Binder substitutions against an Amycolatopsis WD40 protein

The target was a WD40 repeat domain-containing protein from an unclassified Amycolatopsis.

Target sequence: MRRWFREAAPPQISFATKSGEFRDIRTLTGHALPVTSLAFGPDGRSLASGSDDRTITVWTLADGTMKSTLRGHTDMVLALAYSPDGATLASGSQDGTLRLWDVATGLQIGRPLESGAGYVWSLAPSADGASLVAANGSTVVEWPLSRGAWLDRAGRPVAS

Starting binder, a 70-residue minibinder: MKYRIYRRRDDDGNEIVIVIVYDDNGKLYPVVVVIDDDDDDARTVAVHNAPYILIAYASKGSNTIKVYEV

The two are predicted to dock like this:
Amino acid sequence: MRRWFREAAPPQISFATKSGEFRDIRTLTGHALPVTSLAFGPDGRSLASGSDDRTITVWTLADGTMKSTLRGHTDMVLALAYSPDGATLASGSQDGTLRLWDVATGLQIGRPLESGAGYVWSLAPSADGASLVAANGSTVVEWPLSRGAWLDRAGRPVAS
Amino acid sequence: MKYRIYRRRDDDGNEIVIVIVYDDNGKLYPVVVVIDDDDDDARTVAVHNAPYILIAYASKGSNTIKVYEV
């Protein structure tokens, strides 16, 4: 990340600065152990947080309340990503699994997904938005998306 | 290209720096959040860019999330 910005720097760039601080709008408390991952929902109205406490909390930003607590991971939750329509949340963990969650109900979709490739420490939608790309240990694993929901690696719906 | 820089200290004394880049059409892209020199802090920051800019941040080792509007 720092290398990227250094390469963008030089003489064609000017500072148009707005001095001052940004505004505090929420303080969100509820995790028992450190927060290890964060993701905004695509409309900016919700936030998901993953923690060393092995849980995920989904927050409603309008009032700062916990909408749901997502339980199932057995180790730190290292990565979170929302689907583009906001209906599905994906989570990656030190427990070696990727899990999918129905945001509206807070329920896990299907079984935990295991690649066998180690910790799931980063997640991002693919550049074309058609899949979820996971960093597992030292490998990259791609999970295709259908109709706003991610599929298993064989292309089958995760919710059976 | 132009930059807009916002600076703030969190409750633990860490400096939060937001760099927003304007493209030639005046569109805003929140590009950088730099908390300190520790690479682990990059995993505890999220940015939302439209229709308004929100930053969610938890300092290393914290169970508390701060949400800011820029």
């Amino acid at each position: 990340m720092r290398r990227w910005f250094r390469e963008a720097a030089p003489p064609q760039i000017s500072f148009a600065t707005k001095s001052g601080e940004f505004r505090d709008i929420r303080t969100l408390t509820g995790h028992a152990l450190p927060v290890t991952s964060l993701a905004f929902g695509p409309d900016g109205r919700s936030l998901a947080s993953g923690s060393d406490d092995r849980t995920i909390t989904v927050w409603t930003l309008a009032d700062g309340t916990m909408k749901s607590t997502l339980r199932g991971h057995t180790d730190m939750v290292l990565a979170l990503a929302y689907s583009p329509d906001g209906a599905t949340l994906a989570s990656g963990s030190q427990d070696g699994t990727l899990r999918l969650w129905d945001v509206a109900t807070g329920l896990q979709i299907g079984r935990p997904l295991e690649s066998g490739a180690g910790y799931v420490w980063s997640l991002a939608p693919s550049a074309d938005g058609a899949s979820l790309v996971a960093a597992n240990g030292s490998t990259v694993v791609e999970w295709p998306l259908s109709r706003g929901a991610w599929l298993d690696r064989a292309g089958r719906p995760v919710a059976s | 290209m132009k930059y807009r820089i916002y600076r703030r200290r969190d409750d633990d004394g860490n400096e939060i720096v937001i760099v927003i880049v304007y493209d030639d059409n005046g569109k805003l892209y929140p590009v950088v959040v730099v908390i300190d020199d520790d690479d682990d802090d990059a995993r505890t920051v999220a940015v939302h860019n439209a229709p308004y800019i929100l930053i969610a941040y938890a300092s290393k080792g914290s169970n508390t999330i701060k949400v800011y509007e820029v």

All structures, and every judgment of whether a change strengthened, weakened or preserved binding, came from computation rather than measurement.

The first design changed the binder by K to R at position 2, R to N at position 8, I to K at position 65 and V to S at position 67. It ranked far below the starting binder and could not be placed reliably on the target. In the binder's last strand, I65 had rested against target L28, V35, L38 and W59, and V67 against target I25, R26 and L28. Putting charged and polar groups on that largely hydrophobic surface probably hurt, though binder R8 had also formed a salt bridge with target D24.

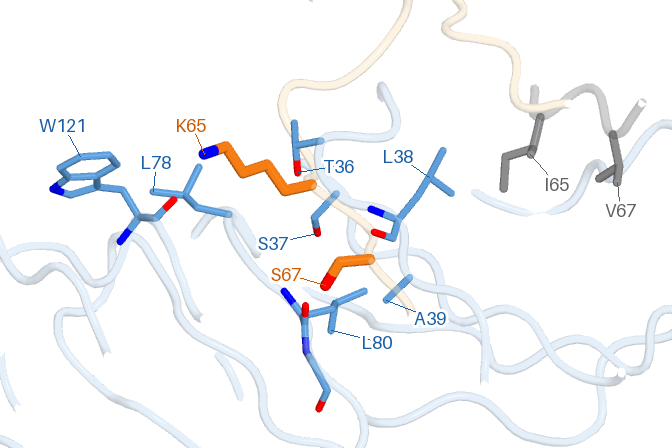
I to K at position 65 and V to S at position 67, laid onto the starting pose near target T36, L38 and A39, with old side chains gray, new ones orange and target residues blue. Here and below, any dashes link polar atoms that lie close in one sampled model; the description keeps to bonds found in a majority of the models.

Next came Y to N at position 3 with V to S at position 67, a pair predicted to bind worse. Binder N3 lost the tyrosine's contacts with target F15 and A16. Binder S67 kept the backbone hydrogen bonds to target I25 and R26 and added a bond to the R26 backbone, but gave up valine's nonpolar contacts. The extra bond apparently did not cover the losses.

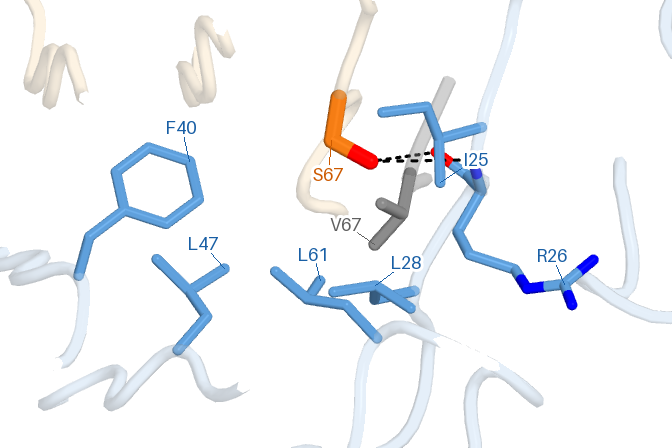
V to S at position 67, with target I25, R26 and L28.

A design with Y to F at position 3, V to A at position 31 and V to E at position 67 ranked lower. Binder F3 reached further, to target I13 and S14, while binder A31 let go of target W4 and F5. Binder E67 formed a salt bridge with target R26 but no longer touched L28. Serine had lost that contact too, hinting that a nonpolar side chain suited position 67.

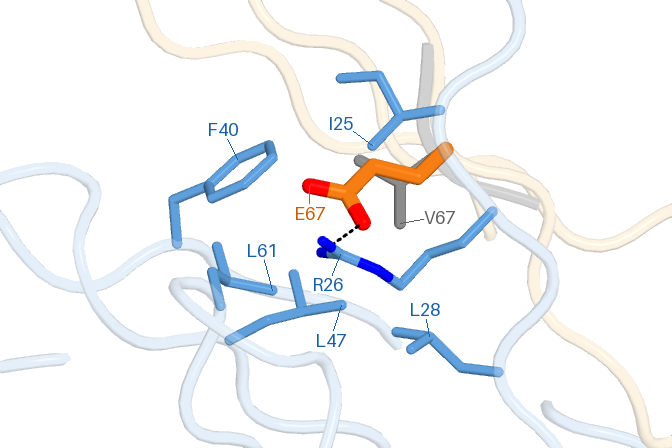
V to E at position 67, beside target I25, R26 and L28.

A to S at position 46 and I to D at position 65 were strongly disfavored by the calculation, which found no dependable complex. Binder A46 had lain against target L38, A39 and F40. The aspartate was the likelier culprit, since burying a carboxylate in the hydrophobic pocket around target W59 would strip away its water with little in return.

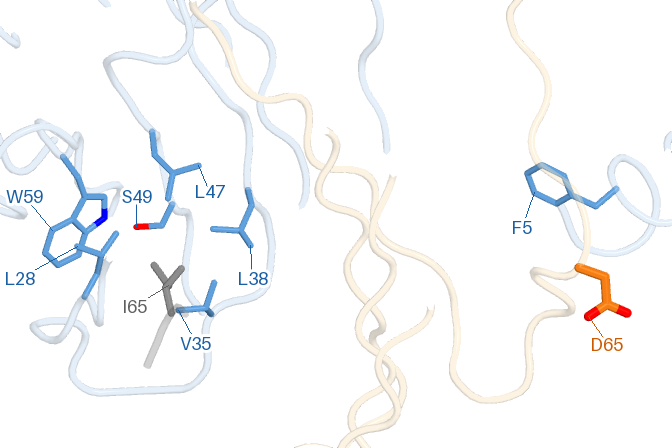
I to D at position 65, overlaid on the starting pose among target L28, V35, L38 and W59.

With Y to I at position 3, V to M at position 31, G to I at position 61 and Y to G at position 68, predicted binding was much weaker and the binder's placement uncertain. Glycine removed the ring that had covered target F22, R23 and D24, and glycine also tends to destabilize strands. Isoleucine might have strained the binder's loop near target P34 as well.

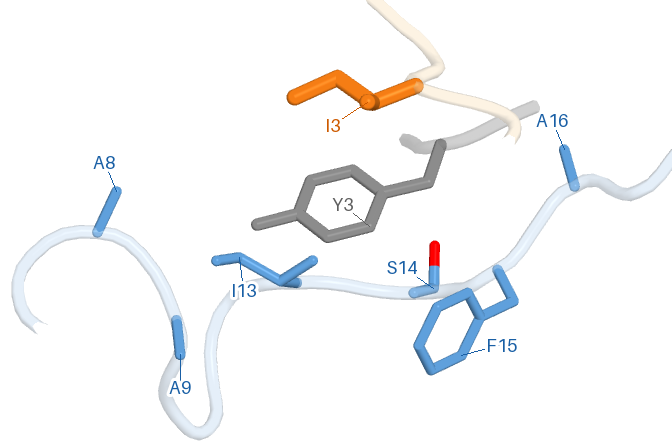
Y to I at position 3, overlaid on the starting pose near target I13, F15 and A16.

The next design combined R to I at position 8, V to Y at position 32, D to E at position 37 and Y to W at position 68. It ranked about level with the incumbent, still the starting binder, and was not kept. Binder I8 stayed against target F22 without the salt bridge to D24, and binder W68 covered the same residues as the tyrosine. Binder Y32 gained contact with target W4 and F5, while binder Y3 left target F15. The salt bridge appeared dispensable in this setting.

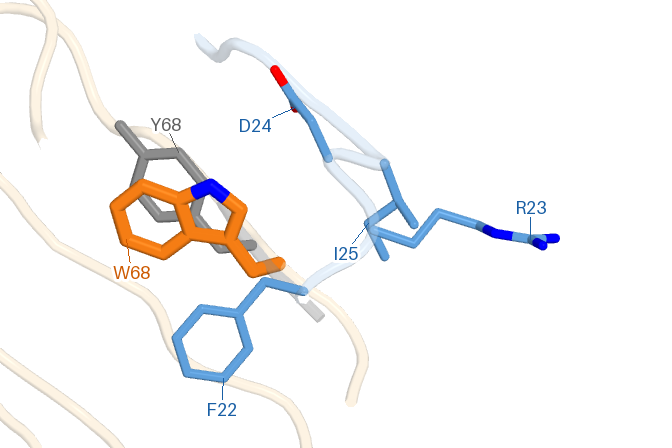
Y to W at position 68, against target F22, R23 and D24.

K to R at position 2, Y to R at position 3, D to P at position 37 and T to V at position 44 left predicted binding essentially unchanged. Binder V44 extended its contact from target T36 to S37 and L38, whereas binder R3 abandoned target F15 and A16. Either these effects canceled or neither mattered much.

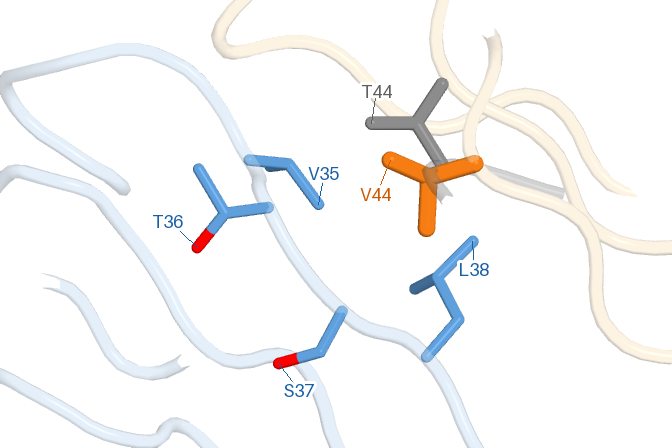
T to V at position 44, alongside target T36, S37 and L38.

The calculation was indifferent to I to V at position 55 paired with I to V at position 65. Binder residue 55 only grazed target F40 in either form. Binder V65, one carbon shorter, no longer reached target W59 but retained L28, V35 and L38, along with the backbone bond to L28. The pocket thus seemed to accept a smaller side chain that was still nonpolar and beta-branched.

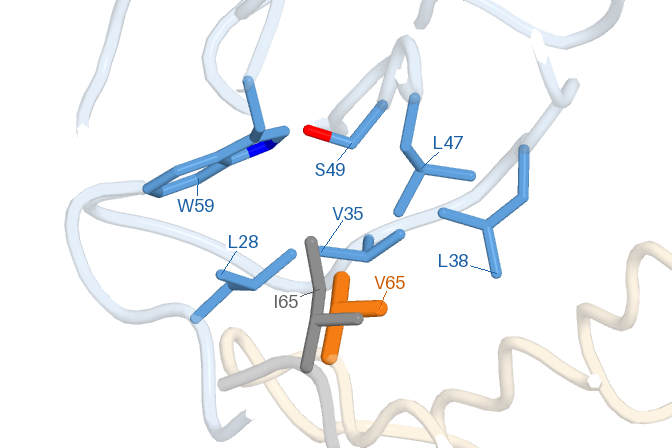
I to V at position 65, with target L28, V35, L38 and W59.

A design carrying V to P at position 32, A to K at position 58, I to L at position 65 and K to R at position 66 was predicted to bind far worse, with no trustworthy arrangement of the two chains. Proline removed a backbone hydrogen bond donor from a binder strand, and lysine put a long, charged group where alanine had met target V35. Either could have been responsible, so leucine's fit remained unknown.

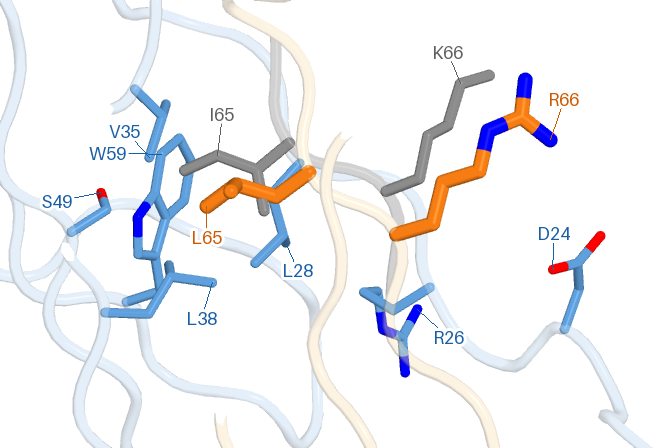
I to L at position 65 and K to R at position 66, near target R26, L28, V35 and W59.

V to T at position 32 and E to Y at position 69 produced no real change in rank. Binder T32 lost only a faint contact with target F5. Binder Y69 traded the salt bridge with target R23 for a hydrogen bond and close contact with the same residue, preserving the backbone pairing. A negative charge did not appear necessary there.

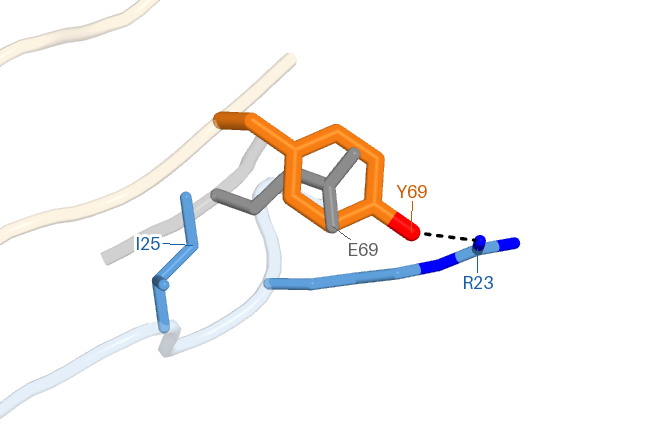
E to Y at position 69, next to target R23 and I25.

Then came I to T at position 5, R to K at position 8, I to V at position 18 and R to P at position 43. This design was predicted to bind better and became the incumbent. The binder shifted, and its T44 gained a hydrogen bond to the backbone of target V35. Binder K8 and V18 still touched target F22, but the salt bridge to target D24 and the contacts with target F15 disappeared. The contacts did not readily explain the gain, although proline may have stiffened the binder's loop beside T44.

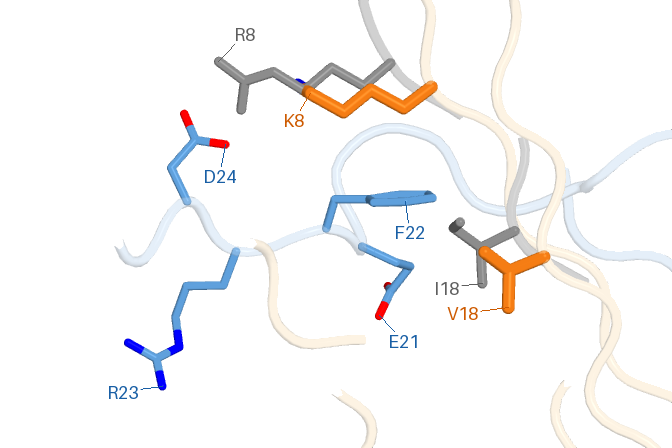
R to K at position 8 and I to V at position 18, around target E21, F22 and D24.

On that background, K to E at position 8, I to Q at position 55 and Y to W at position 68 ranked far lower and yielded no convincing complex. Binder K8 and Y68 had both touched target F22, while binder I55 had only brushed target F40. Tryptophan had been tolerated earlier, which cast suspicion on the other substitutions. Glutamate could have repelled nearby target E21 and D24, and glutamine could have disturbed the binder's own fold.

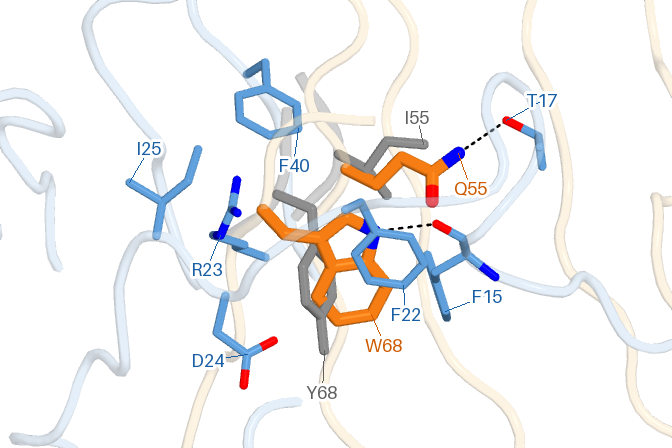
Y to W at position 68 and I to Q at position 55, with target F22, D24 and F40.

Predicted binding was stronger with V to S at position 45 and N to R at position 63, and this design took over as the incumbent. The binder moved again. Where valine had scarcely reached target L38, binder S45 nestled against L38, A39 and F40 and hydrogen-bonded to the F40 backbone. Binder R63 gave up the asparagine's bond to target H31 and lay along A32, L33 and P34. Binder P43 now met target V35 and T36, as binder T44 lost its contacts there. A small hydroxyl side chain may have let the strand sit closer, but neither substitution was tried alone.

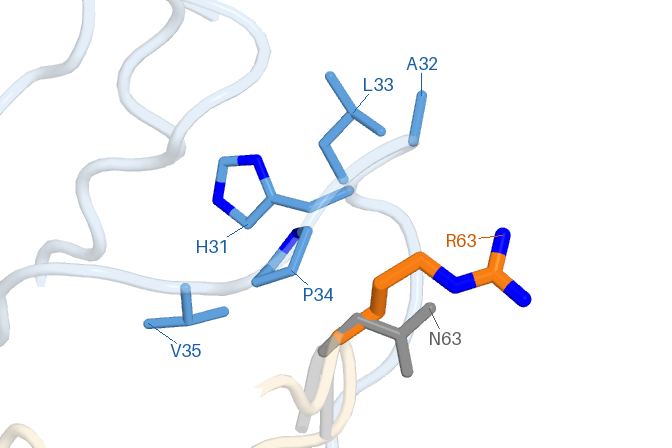
N to R at position 63, along target H31, A32, L33 and P34.

The following design had S to G at position 45, L to F at position 54, A to G at position 56 and G to V at position 61. The calculation heavily disfavored it and could not settle on a binding mode. Binder S45, L54 and A56 had all contacted target F40. The glycines removed a hydroxyl and nonpolar surface there and probably loosened the strands, while phenylalanine may have crowded the site.

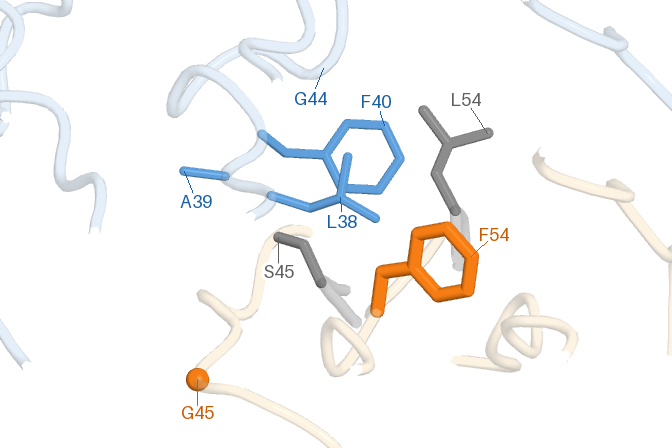
L to F at position 54 and S to G at position 45, overlaid on the incumbent's pose near target L38, A39, F40 and G44.

Y to F at position 3, K to T at position 8, K to Q at position 66 and Y to F at position 68 gave much weaker predicted binding. The binder shifted, and its residues 6, 8, 18, 55 and 68 all lost touch with target F22. Binder F3 also left target I13. A new hydrogen bond from binder Q66 to target T27, and contact between binder F68 and target W4, apparently could not make up for uncovering the F22 ring.

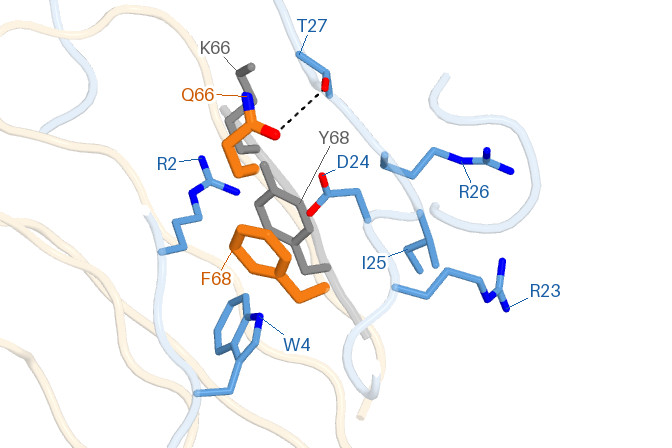
Y to F at position 68 and K to Q at position 66, with target W4, D24 and T27.

A design with N to H at position 49 and Y to T at position 57 ranked alongside the incumbent and did not replace it. Binder H49 hydrogen-bonded to the backbone of target D43 and leaned on G44, where asparagine had hardly made contact. Binder residue 57 remained marginal to the interface. At target F22, binder I16 regained contact as binder I55 lost it.

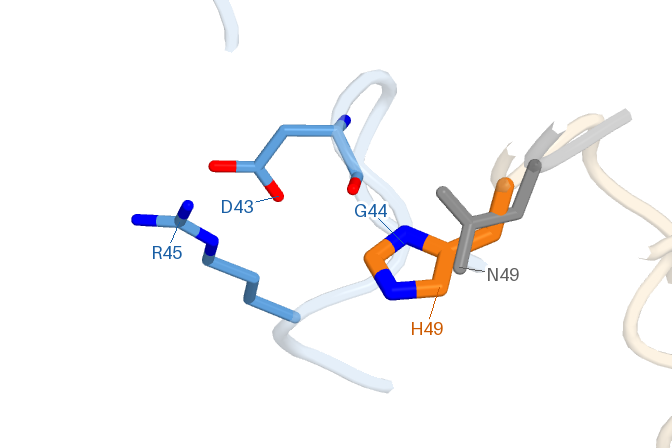
N to H at position 49, beside target D43, G44 and R45.

Y to R at position 3, T to A at position 44 and N to H at position 49 were favored by the calculation, making this the new incumbent. Binder H49 again engaged target D43 and G44, and binder I16 returned to target F22, this time without I55 leaving. Binder R3 lost contact with target I13, and binder A44, like the threonine, only skimmed target L38. Histidine had also appeared in a level design, so the gain could not be assigned to it alone.

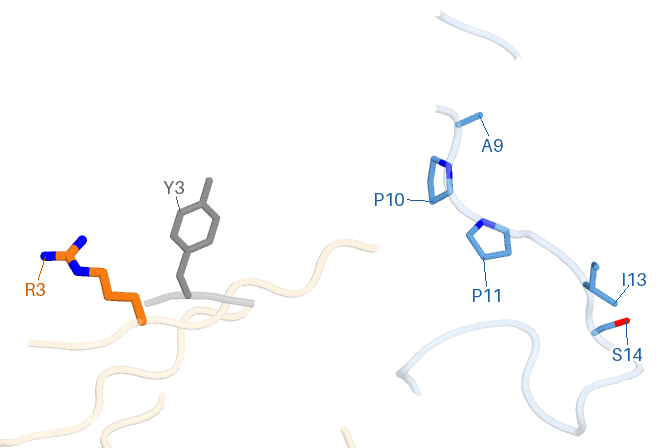
Y to R at position 3, near target P10, P11 and I13.

With A to E at position 56 and I to V at position 65, the design ranked far lower and had no reliable docked position. Valine had been tolerated at position 65 on the starting binder, which pointed to the glutamate. Binder A56 had fitted against target F40 and L47, a hydrophobic spot likely to reject a larger, charged side chain.

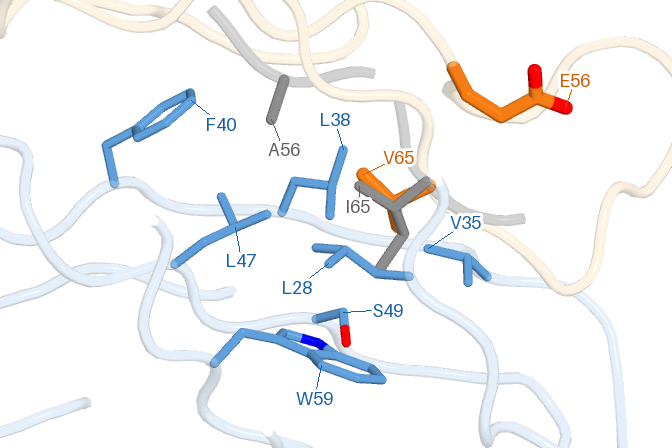
I to V at position 65 and A to E at position 56, among target L28, L38, F40 and L47.

The best design overall was therefore the last incumbent, predicted to bind far better than the starting binder, with a confidently modelled interface. Its substitutions had accumulated as T5, K8, V18 and P43, then S45 and R63, and finally R3, A44 and H49.

Final binder: MKRRTYRKRDDDGNEIVVVIVYDDNGKLYPVVVVIDDDDDDAPASAVHHAPYILIAYASKGSRTIKVYEV

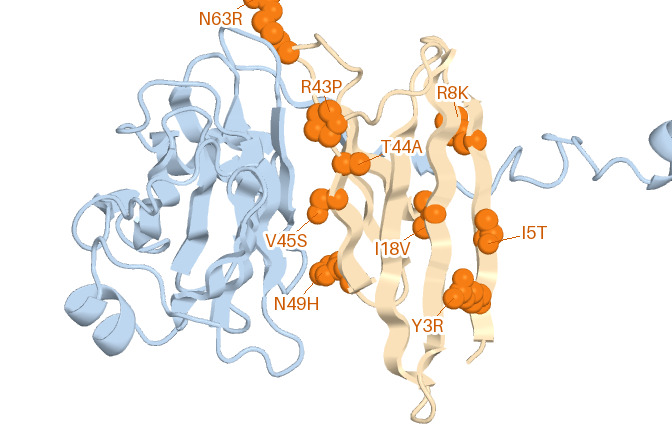
The whole final complex, with the target pale blue, the binder pale orange and side chains that differ from the start as orange spheres.

Taken together, the predictions favored a binder whose last strand paired with the target's backbone from R23 to L28, through binder positions 65, 67 and 69. They favored isoleucine or valine at position 65 for the pocket lined by target L28, V35 and L38, and valine at position 67. Position 69 accepted glutamate or tyrosine. They also favored keeping target F22 covered by binder Y6, K8, I16, V18, I55, Y68 and V70, with tryptophan tolerated at position 68 in one setting.

Around target F40, the preferred arrangement was a small hydrogen-bonding serine at binder position 45, leucine at 54 and alanine at 56. Binder P43, H49 and R63 extended the interface along neighboring target residues, while contact with target F15 and the salt bridge to D24 appeared expendable. Although every design changed several residues at once, the predictions argued against charge at binder positions 56 and 65, polar side chains at 67, glycine or proline within the binder's strands, and changes that pulled the binder away from target F22.